# Mutational analysis of a nanobody designed against a Pseudomonas acetyltransferase

A tryptophan on a helix was the only aromatic residue in the site examined here, a surface of helices, strands and loops on an acetyltransferase from Pseudomonas. The target sequence may represent a single domain of the enzyme.

Target sequence: MSNPMPLLDLRLATTTDQPFLDQLYRSTREDLLLLGDTPAIEGLITLQQQVQDKGYRSQFPDARHLLLWQNGQPVARLVIDETLDRLHIVDLTVLATERSQGYGTILLRWAQAQASAAGIALELNVRRFNQGAQRLYLKLGFQRIGGDEVSDHMRWQG

Starting nanobody (VHH): EVQLVESGGGLVQAGESLRLSCAASGSTSNIVRVGWYRQPPGKQREGVAAITSGGSIRYAESVKGRFAISKANAKNTVYLQMNSLRPEDTAVYYCKVTGPLPLYWGQGTQVTVSS

Computed backbone of the complex, before any changes:
Amino acid sequence: MSNPMPLLDLRLATTTDQPFLDQLYRSTREDLLLLGDTPAIEGLITLQQQVQDKGYRSQFPDARHLLLWQNGQPVARLVIDETLDRLHIVDLTVLATERSQGYGTILLRWAQAQASAAGIALELNVRRFNQGAQRLYLKLGFQRIGGDEVSDHMRWQG
Amino acid sequence: EVQLVESGGGLVQAGESLRLSCAASGSTSNIVRVGWYRQPPGKQREGVAAITSGGSIRYAESVKGRFAISKANAKNTVYLQMNSLRPEDTAVYYCKVTGPLPLYWGQGTQVTVSS
């Protein structure tokens, strides 16, 4: 008899979580790993992770970096920034080996509950080519409210 | 877990001032943002002001220039100084702490501004 889905276990990331964060970023770069498992490719992955992290901390210095834990292991990260009138999902990433288990939906529903409790909208940007994420957001009630040539800006109001 | 106590509300006349306090206790080390929100009679809760652990401050447009948020880190307390109060500022004011999980709201303090 399987257990029900465990309760939400979100924790602020700390420096001890760095090995997971490295694994998580690497799991999003299958495009680079197809070019080979070489020191040059590993160096590029590391550099691009550092650029992303620096970008998030520069643009969203007060954002929370939250890790979803399941069975004693981290499986996903949510980077979320709150202002007086909105809650912004900066990044939502599920470890590649843990995808398709509903963790993205769990994190989105948690974020929706946070926004609703504060009486503010939940917003995000999604690349136009990411059709899977676009469909999920539409299914969860997000609406397109803008965008640019490469991304849609989406909003949910509870 | 975090406990929040708001205080400083009351009945005042238009043009007067009040100072609200939000004192946090318990597991406060991971607090990254403290916000004040208010719920006017018959309306939805709305954001008023917030201060982050890094010192960034934001105000709702309707209160800019009249309200000032500040913090006393040694006391784990955030203050909202409300000057030049107007009847439309009448609301229950809530303190919200962002960072610790689960999310923490105070129970609220009533501010009533008569004309």
């Amino acid at each position: 008899m399987s257990n029900p889905m465990p309760l939400l276990d979100l924790r602020l990331a700390t420096t001890t979580d760095q090995p997971f964060l490295d694994q998580l970023y690497r799991s999003t770069r299958e495009d680079l790993l197809l070019l080979g498992d070489t020191p040059a490719i590993e160096g590029l992955i590391t550099l691009q992770q550092q650029v992303q992290d620096k970008g998030y901390r520069s643009q969203f210095p007060d954002a929370r970096h939250l890790l979803l834990w399941q069975n004693g292991q981290p499986v996903a990260r949510l980077v979320i920034d709150e202002t007086l009138d909105r809650l912004h999902i900066v990044d939502l990433t599920v470890l590649a080996t843990e995808r398709s288990q509903g963790y993205g939906t769990i994190l989105l529903r948690w974020a929706q509950a946070q926004a609703s409790a504060a009486g503010i909208a939940l917003e995000l940007n999604v690349r136009r080519f990411n059709q899977g994420a676009q469909r999920l957001y539409l299914k969860l009630g997000f609406q397109r409210i803008g965008g640019d040539e490469v991304s849609d800006h989406m909003r949910w109001q509870g | 877990e975090v406990q929040l106590v708001e205080s400083g509300g009351g009945l005042v006349q238009a043009g007067e001032s009040l100072r609200l306090s939000c004192a946090a206790s318990g597991s406060t080390s991971n607090i990254v943002r403290v916000g004040w929100y208010r719920q006017p009679p018959g309306k939805q809760r709305e954001g008023v002001a917030a201060i982050t652990s890094g010192g960034s401050i934001r105000y709702a447009e309707s209160v800019k220039g009249r309200f000032a948020i500040s913090k006393a880190n040694a006391k784990n307390t955030v203050y909202l100084q409300m000057n030049s109060l107007r009847p439309e500022d009448t609301a229950v004011y809530y303190c919200k702490v962002t960072g610790p999980l689960p999310l923490y709201w105070g129970q609220g303090t009533q501010v009533t501004v008569s004309s």

None of these nanobodies was made or assayed, and all structures and binding effects were computed. Each candidate was built from the best design so far and compared with it. Residues are numbered sequentially along each chain, without an antibody numbering scheme.

## 1. K96R

The CDR3 mutation K96R left predicted binding about the same and was not kept. Arginine preserved the salt bridge that lysine had made with target E82, but it also lay near the like charge of target R64, and binder V32 lost its packing against R64. Either basic side chain appeared able to pair with the glutamate.

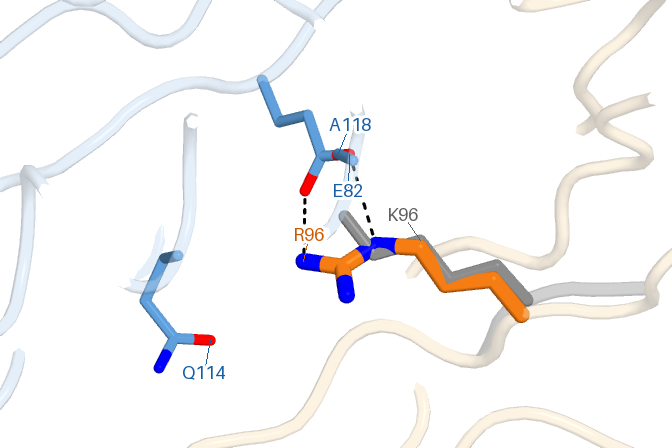
K96R is shown with the old side chain in gray, the new one in orange, and target E82, Q114 and A118 in blue. Dashes in these pictures mark polar contacts in a single prediction; some don't hold up in repeat predictions, and the text doesn't count them.

## 2. K96N

K96N, at the same position, was predicted to destabilize the complex severely, so lysine stayed. The candidate could not be placed on the target with confidence. Asparagine is short and neutral and cannot form a salt bridge with target E82. Together with the tolerance of arginine, this suggested a need for a long, positively charged side chain.

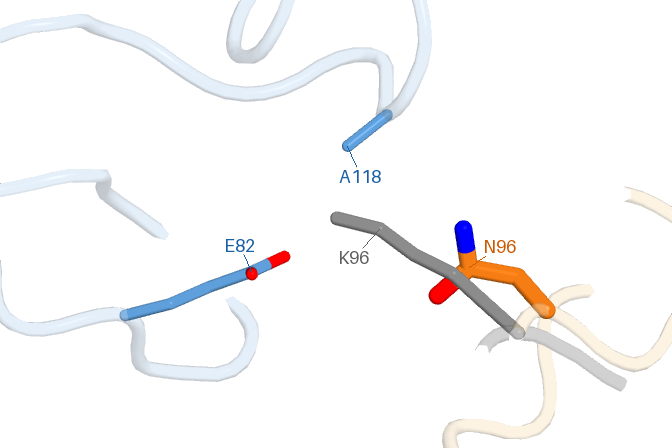
K96N is shown with target E82 and A118.

## 3. R58L

With R58L in CDR2, the modelled interface deteriorated sharply, and the mutation was discarded. Arginine had rested against target L84, whereas the leucine variant had no reliable binding geometry. Leucine might seem a natural partner for another leucine, and the original contact did not explain the loss. The position may need a polar group.

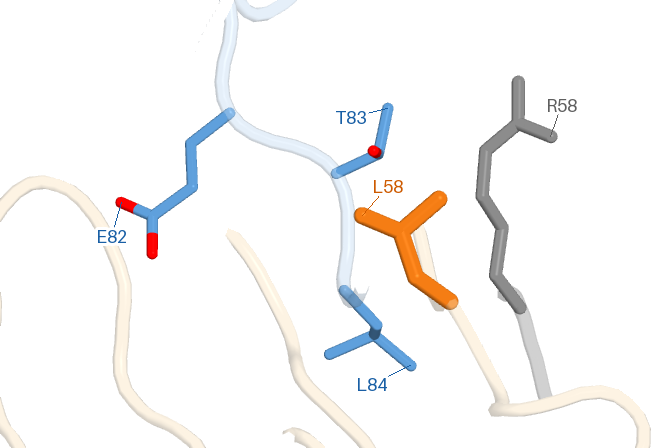
R58L is shown beside target E82, T83 and L84.

## 4. R33D

The CDR1 mutation R33D came out far behind in the prediction and was dropped. Arginine had both packed against target E82 and formed a salt bridge with it. No dependable complex was obtained with aspartate, which probably replaced that attraction with repulsion between two acids.

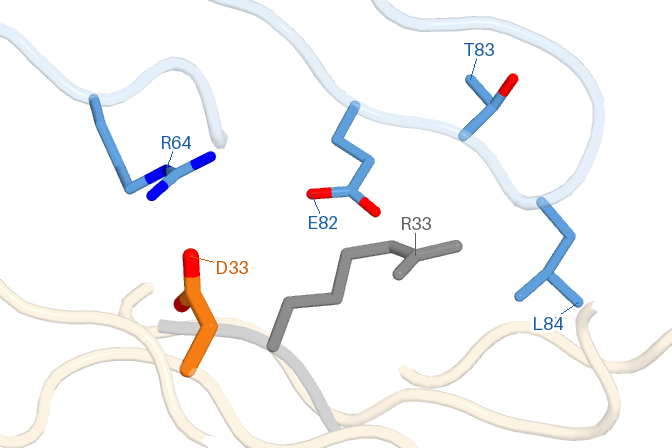
R33D is shown with target R64, E82, T83 and L84.

## 5. S56A

S56A in CDR2 made no appreciable difference to the prediction, and serine was retained. Both side chains only grazed target D62, a loop residue, so the serine hydroxyl seemed to contribute little in this design.

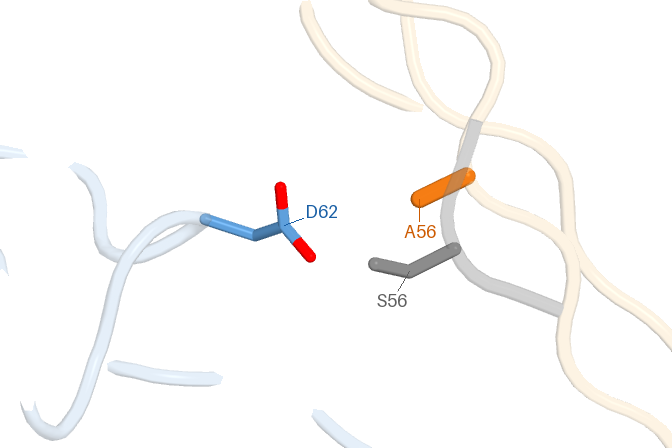
S56A is shown next to target D62.

## 6. R58E

The charge reversal R58E in CDR2 was predicted to stabilize the complex and was carried forward. Where arginine had packed against target L84 alone, glutamate lay against both T83 and L84 and formed a hydrogen bond to the L84 backbone. A carboxylate can accept a hydrogen bond from a backbone amide, which neither an arginine nor a leucine side chain can do. This plausibly outweighed the nearby negative charge of target D85.

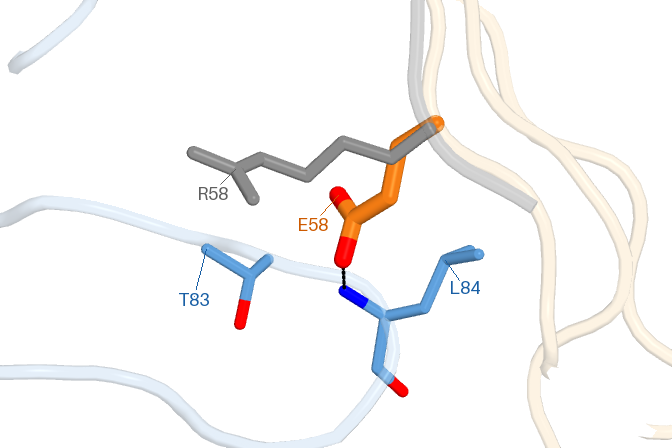
R58E is shown with target T83 and L84.

## 7. R33S, T52Y, S56L and L103N

Combining R33S in CDR1, T52Y and S56L in CDR2, and L103N in CDR3 was predicted to diminish binding greatly, and none was kept. Beforehand, binder R33 had packed against target E82 and T83 and formed a salt bridge with E82. Binder T52 had rested on target D62, which binder S56 only brushed, and binder L103 had lain against target Q114.

The position of the mutated nanobody was too uncertain to assign new contacts. Loss of the arginine was a reasonable suspect, given R33D, but its effect could not be separated from the others.

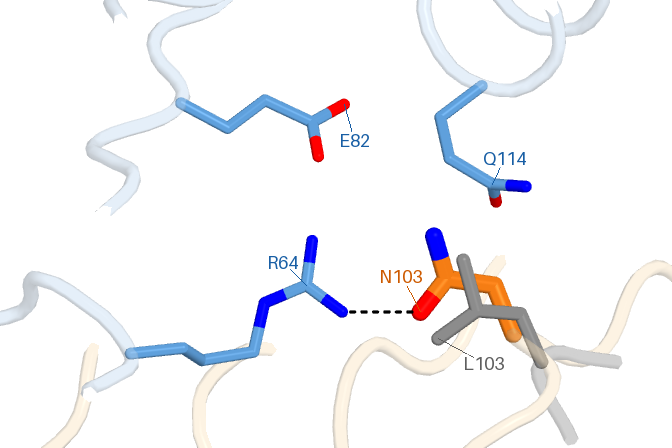
L103N is shown with target R64, E82 and Q114.

## 8. A50L

The candidate carrying A50L in CDR2 fell well behind in the prediction, a large loss that left alanine in place. Alanine had scarcely reached target L84, while leucine packed against T83 and L84. However, binder R33 lost its salt bridge with target E82, forming one with target D81 instead, along with hydrogen bonds to the target backbone at D62 and E82. The added bulk may have displaced the arginine from a more favorable arrangement.

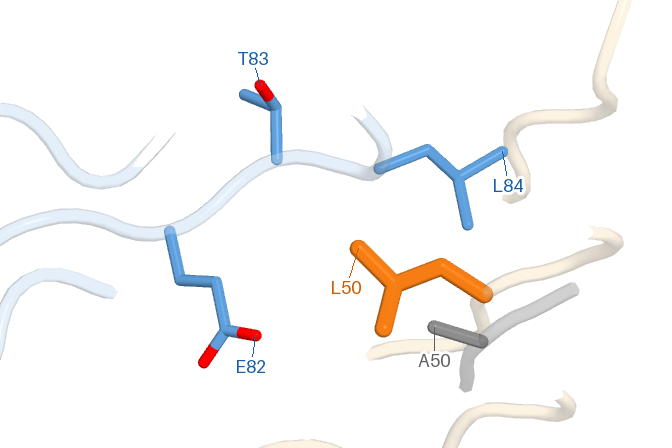
A50L is shown beside target E82, T83 and L84.

## 9. P102G

With P102G in CDR3, the modelled interface improved greatly, and this candidate became the best design so far. Proline had made no consistent target contact, and glycine only skimmed target Q114. Elsewhere, the backbone of binder L101 gained a hydrogen bond to target Q114, and binder R33 gained one to the backbone of target E82. Binder E58 also no longer lay near the like charge of target D85.

Packing was lost between binder T98 and target R64, and between binder L103 and target Q114. Proline restricts the backbone while glycine frees it, so the benefit probably came from letting the loop settle differently.

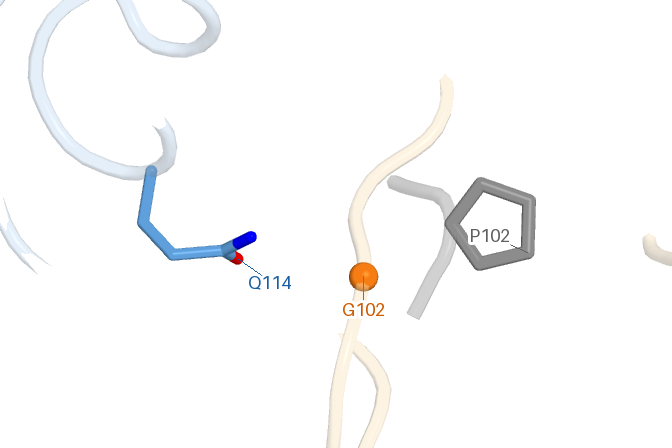
P102G is shown near target Q114, with the old binder superimposed on the new pose.

## 10. Y59T

Predicted binding was essentially unchanged by Y59T in CDR2, which was not adopted. Tyrosine and threonine each made only glancing contact with target L84, suggesting that the aromatic ring did little at the interface.

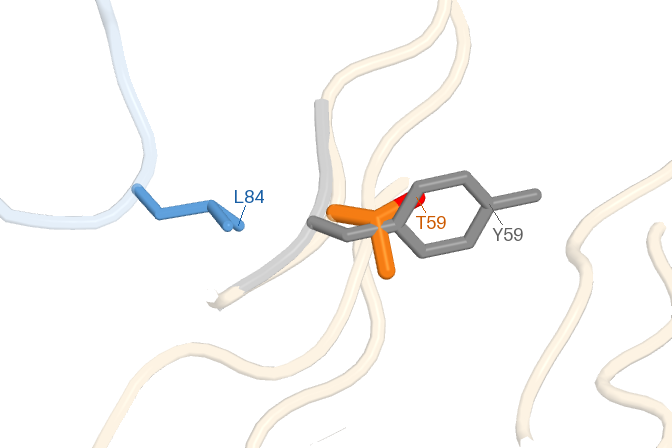
Y59T is shown with target L84.

## 11. G99A

G99A in CDR3 came out level in the prediction, and the best design so far stood. Both residues formed a hydrogen bond to target R64 through their backbone, an interaction that needs no particular side chain. The bond from the binder L101 backbone to target Q114 disappeared without evident cost, which argued against it being the sole source of the gain from P102G.

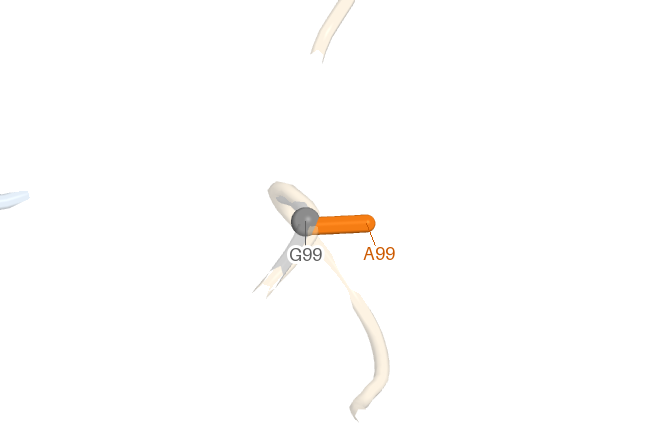
G99A is shown with no target residue near enough to be drawn.

## 12. S56N, G99A, P100I and L103V

S56N in CDR2, together with G99A, P100I and L103V in CDR3, was predicted to boost binding, and all four were carried forward. Binder S56 had by now acquired a hydrogen bond to target D62; asparagine kept such a bond and also packed against the aspartate. The binder backbone at positions 99 and 100 still bonded to target R64. Isoleucine took over the packing of proline against target L12, and valine, like leucine, rested on target A117 and A118.

Elsewhere, binder Y37 and K96 gained hydrogen bonds to the target backbone at L84 and A118, respectively. The improvement may have reflected a closer overall fit, but it could not be assigned to any one mutation.

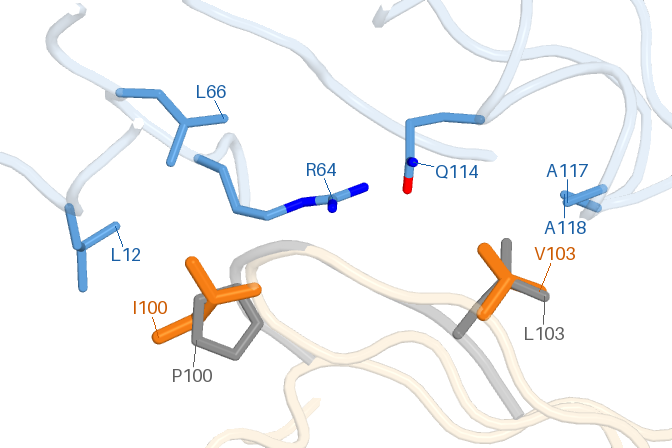
P100I and L103V are shown with target L12, R64, L66, Q114, A117 and A118.

## 13. G54R

The CDR2 mutation G54R was predicted neither to stabilize nor to destabilize the complex appreciably, so glycine remained. Glycine had hardly contacted target D62. Arginine packed against it, formed a salt bridge with it and donated a hydrogen bond to the backbone of target P61. The cost of immobilizing and desolvating a long, charged side chain may have cancelled these additions.

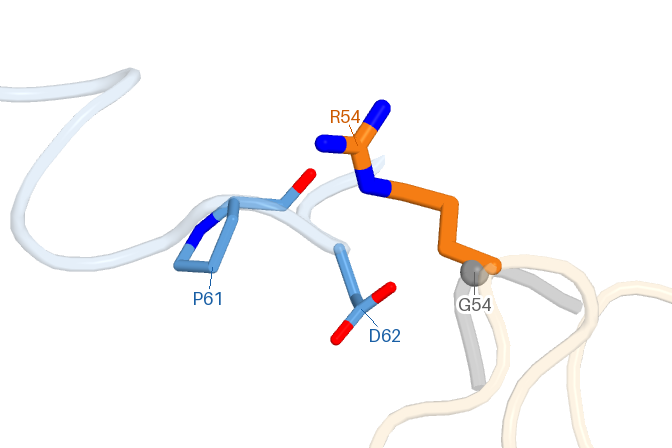
G54R is shown beside target P61 and D62.

## 14. I100P

The reversion I100P in CDR3 left the modelled interface about as favorable as before, and isoleucine was retained. Both residues packed against target L12 and made a backbone hydrogen bond to target R64, while binder V32 gained packing against R64 in the proline variant. Isoleucine therefore seemed unnecessary for the gain in candidate 12.

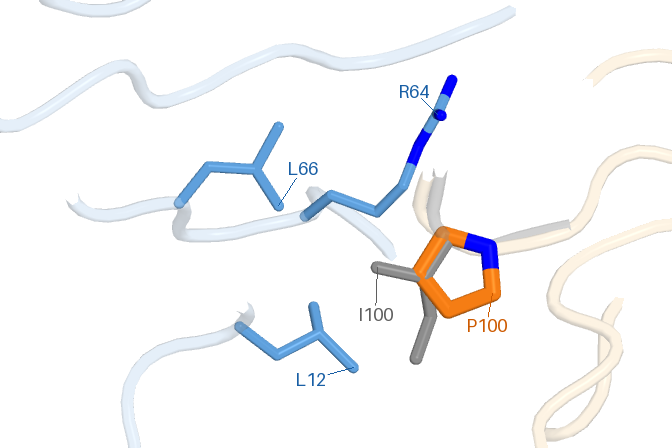
I100P is shown with target L12, R64 and L66.

## 15. L101I

L101I in CDR3 finished roughly even in the prediction and was not taken up. Leucine had packed against target L10, L66 and W110, a hydrophobic patch spanning strand and helix. Isoleucine held on to L10 and W110 but not L66, suggesting that the patch tolerated some variation in aliphatic shape.

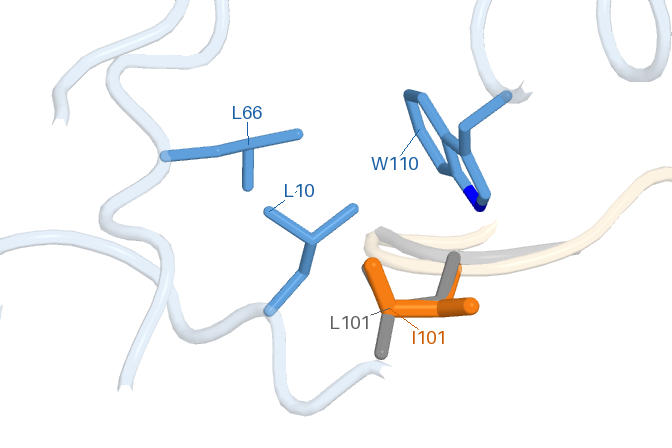
L101I is shown with target L10, L66 and W110.

## Final design and preferences of the target

Candidate 12 was the best overall and came out far ahead of the starting nanobody in the prediction, with a confidently modelled interface. It carried S56N, R58E, G99A, P100I, P102G and L103V.

Final sequence: EVQLVESGGGLVQAGESLRLSCAASGSTSNIVRVGWYRQPPGKQREGVAAITSGGNIEYAESVKGRFAISKANAKNTVYLQMNSLRPEDTAVYYCKVTAILGVYWGQGTQVTVSS

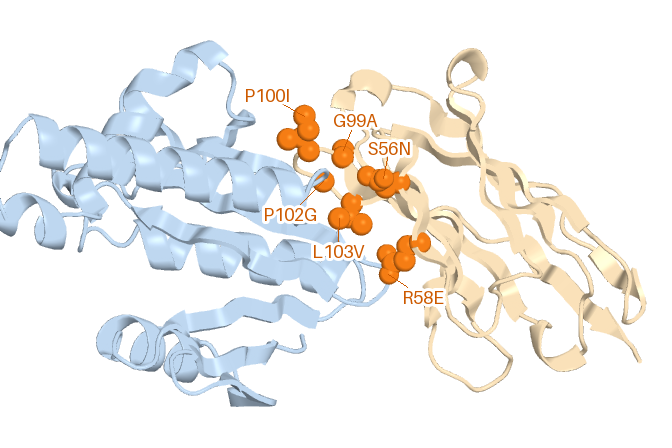
The final complex is shown with the target in pale blue, the binder in pale orange, and side chains that differ from the start as orange spheres.

The predictions favored long, basic side chains at binder positions 33 and 96 to pair with target E82, which also received a hydrogen bond from binder T98. At position 58 they preferred glutamate, which joined binder Y37 in bonding to the backbone of target L84. The polar binder residues T52 and N56 engaged target D62.

The nonpolar contacts were more forgiving of shape. Leucine or isoleucine at binder position 101 suited the patch around target W110, and isoleucine or proline at 100 suited target L12, while binder V103 and W105 lay against the helix bearing target A117 and A118. Glycine was strongly preferred to proline at 102, probably for its flexibility.

The predictions disfavored a short, neutral residue at 96, an acid at 33, and leucine at 50 or 58. Extra contacts alone were not rewarded, and designs fared best in the models when both R33 and K96 stayed paired with target E82.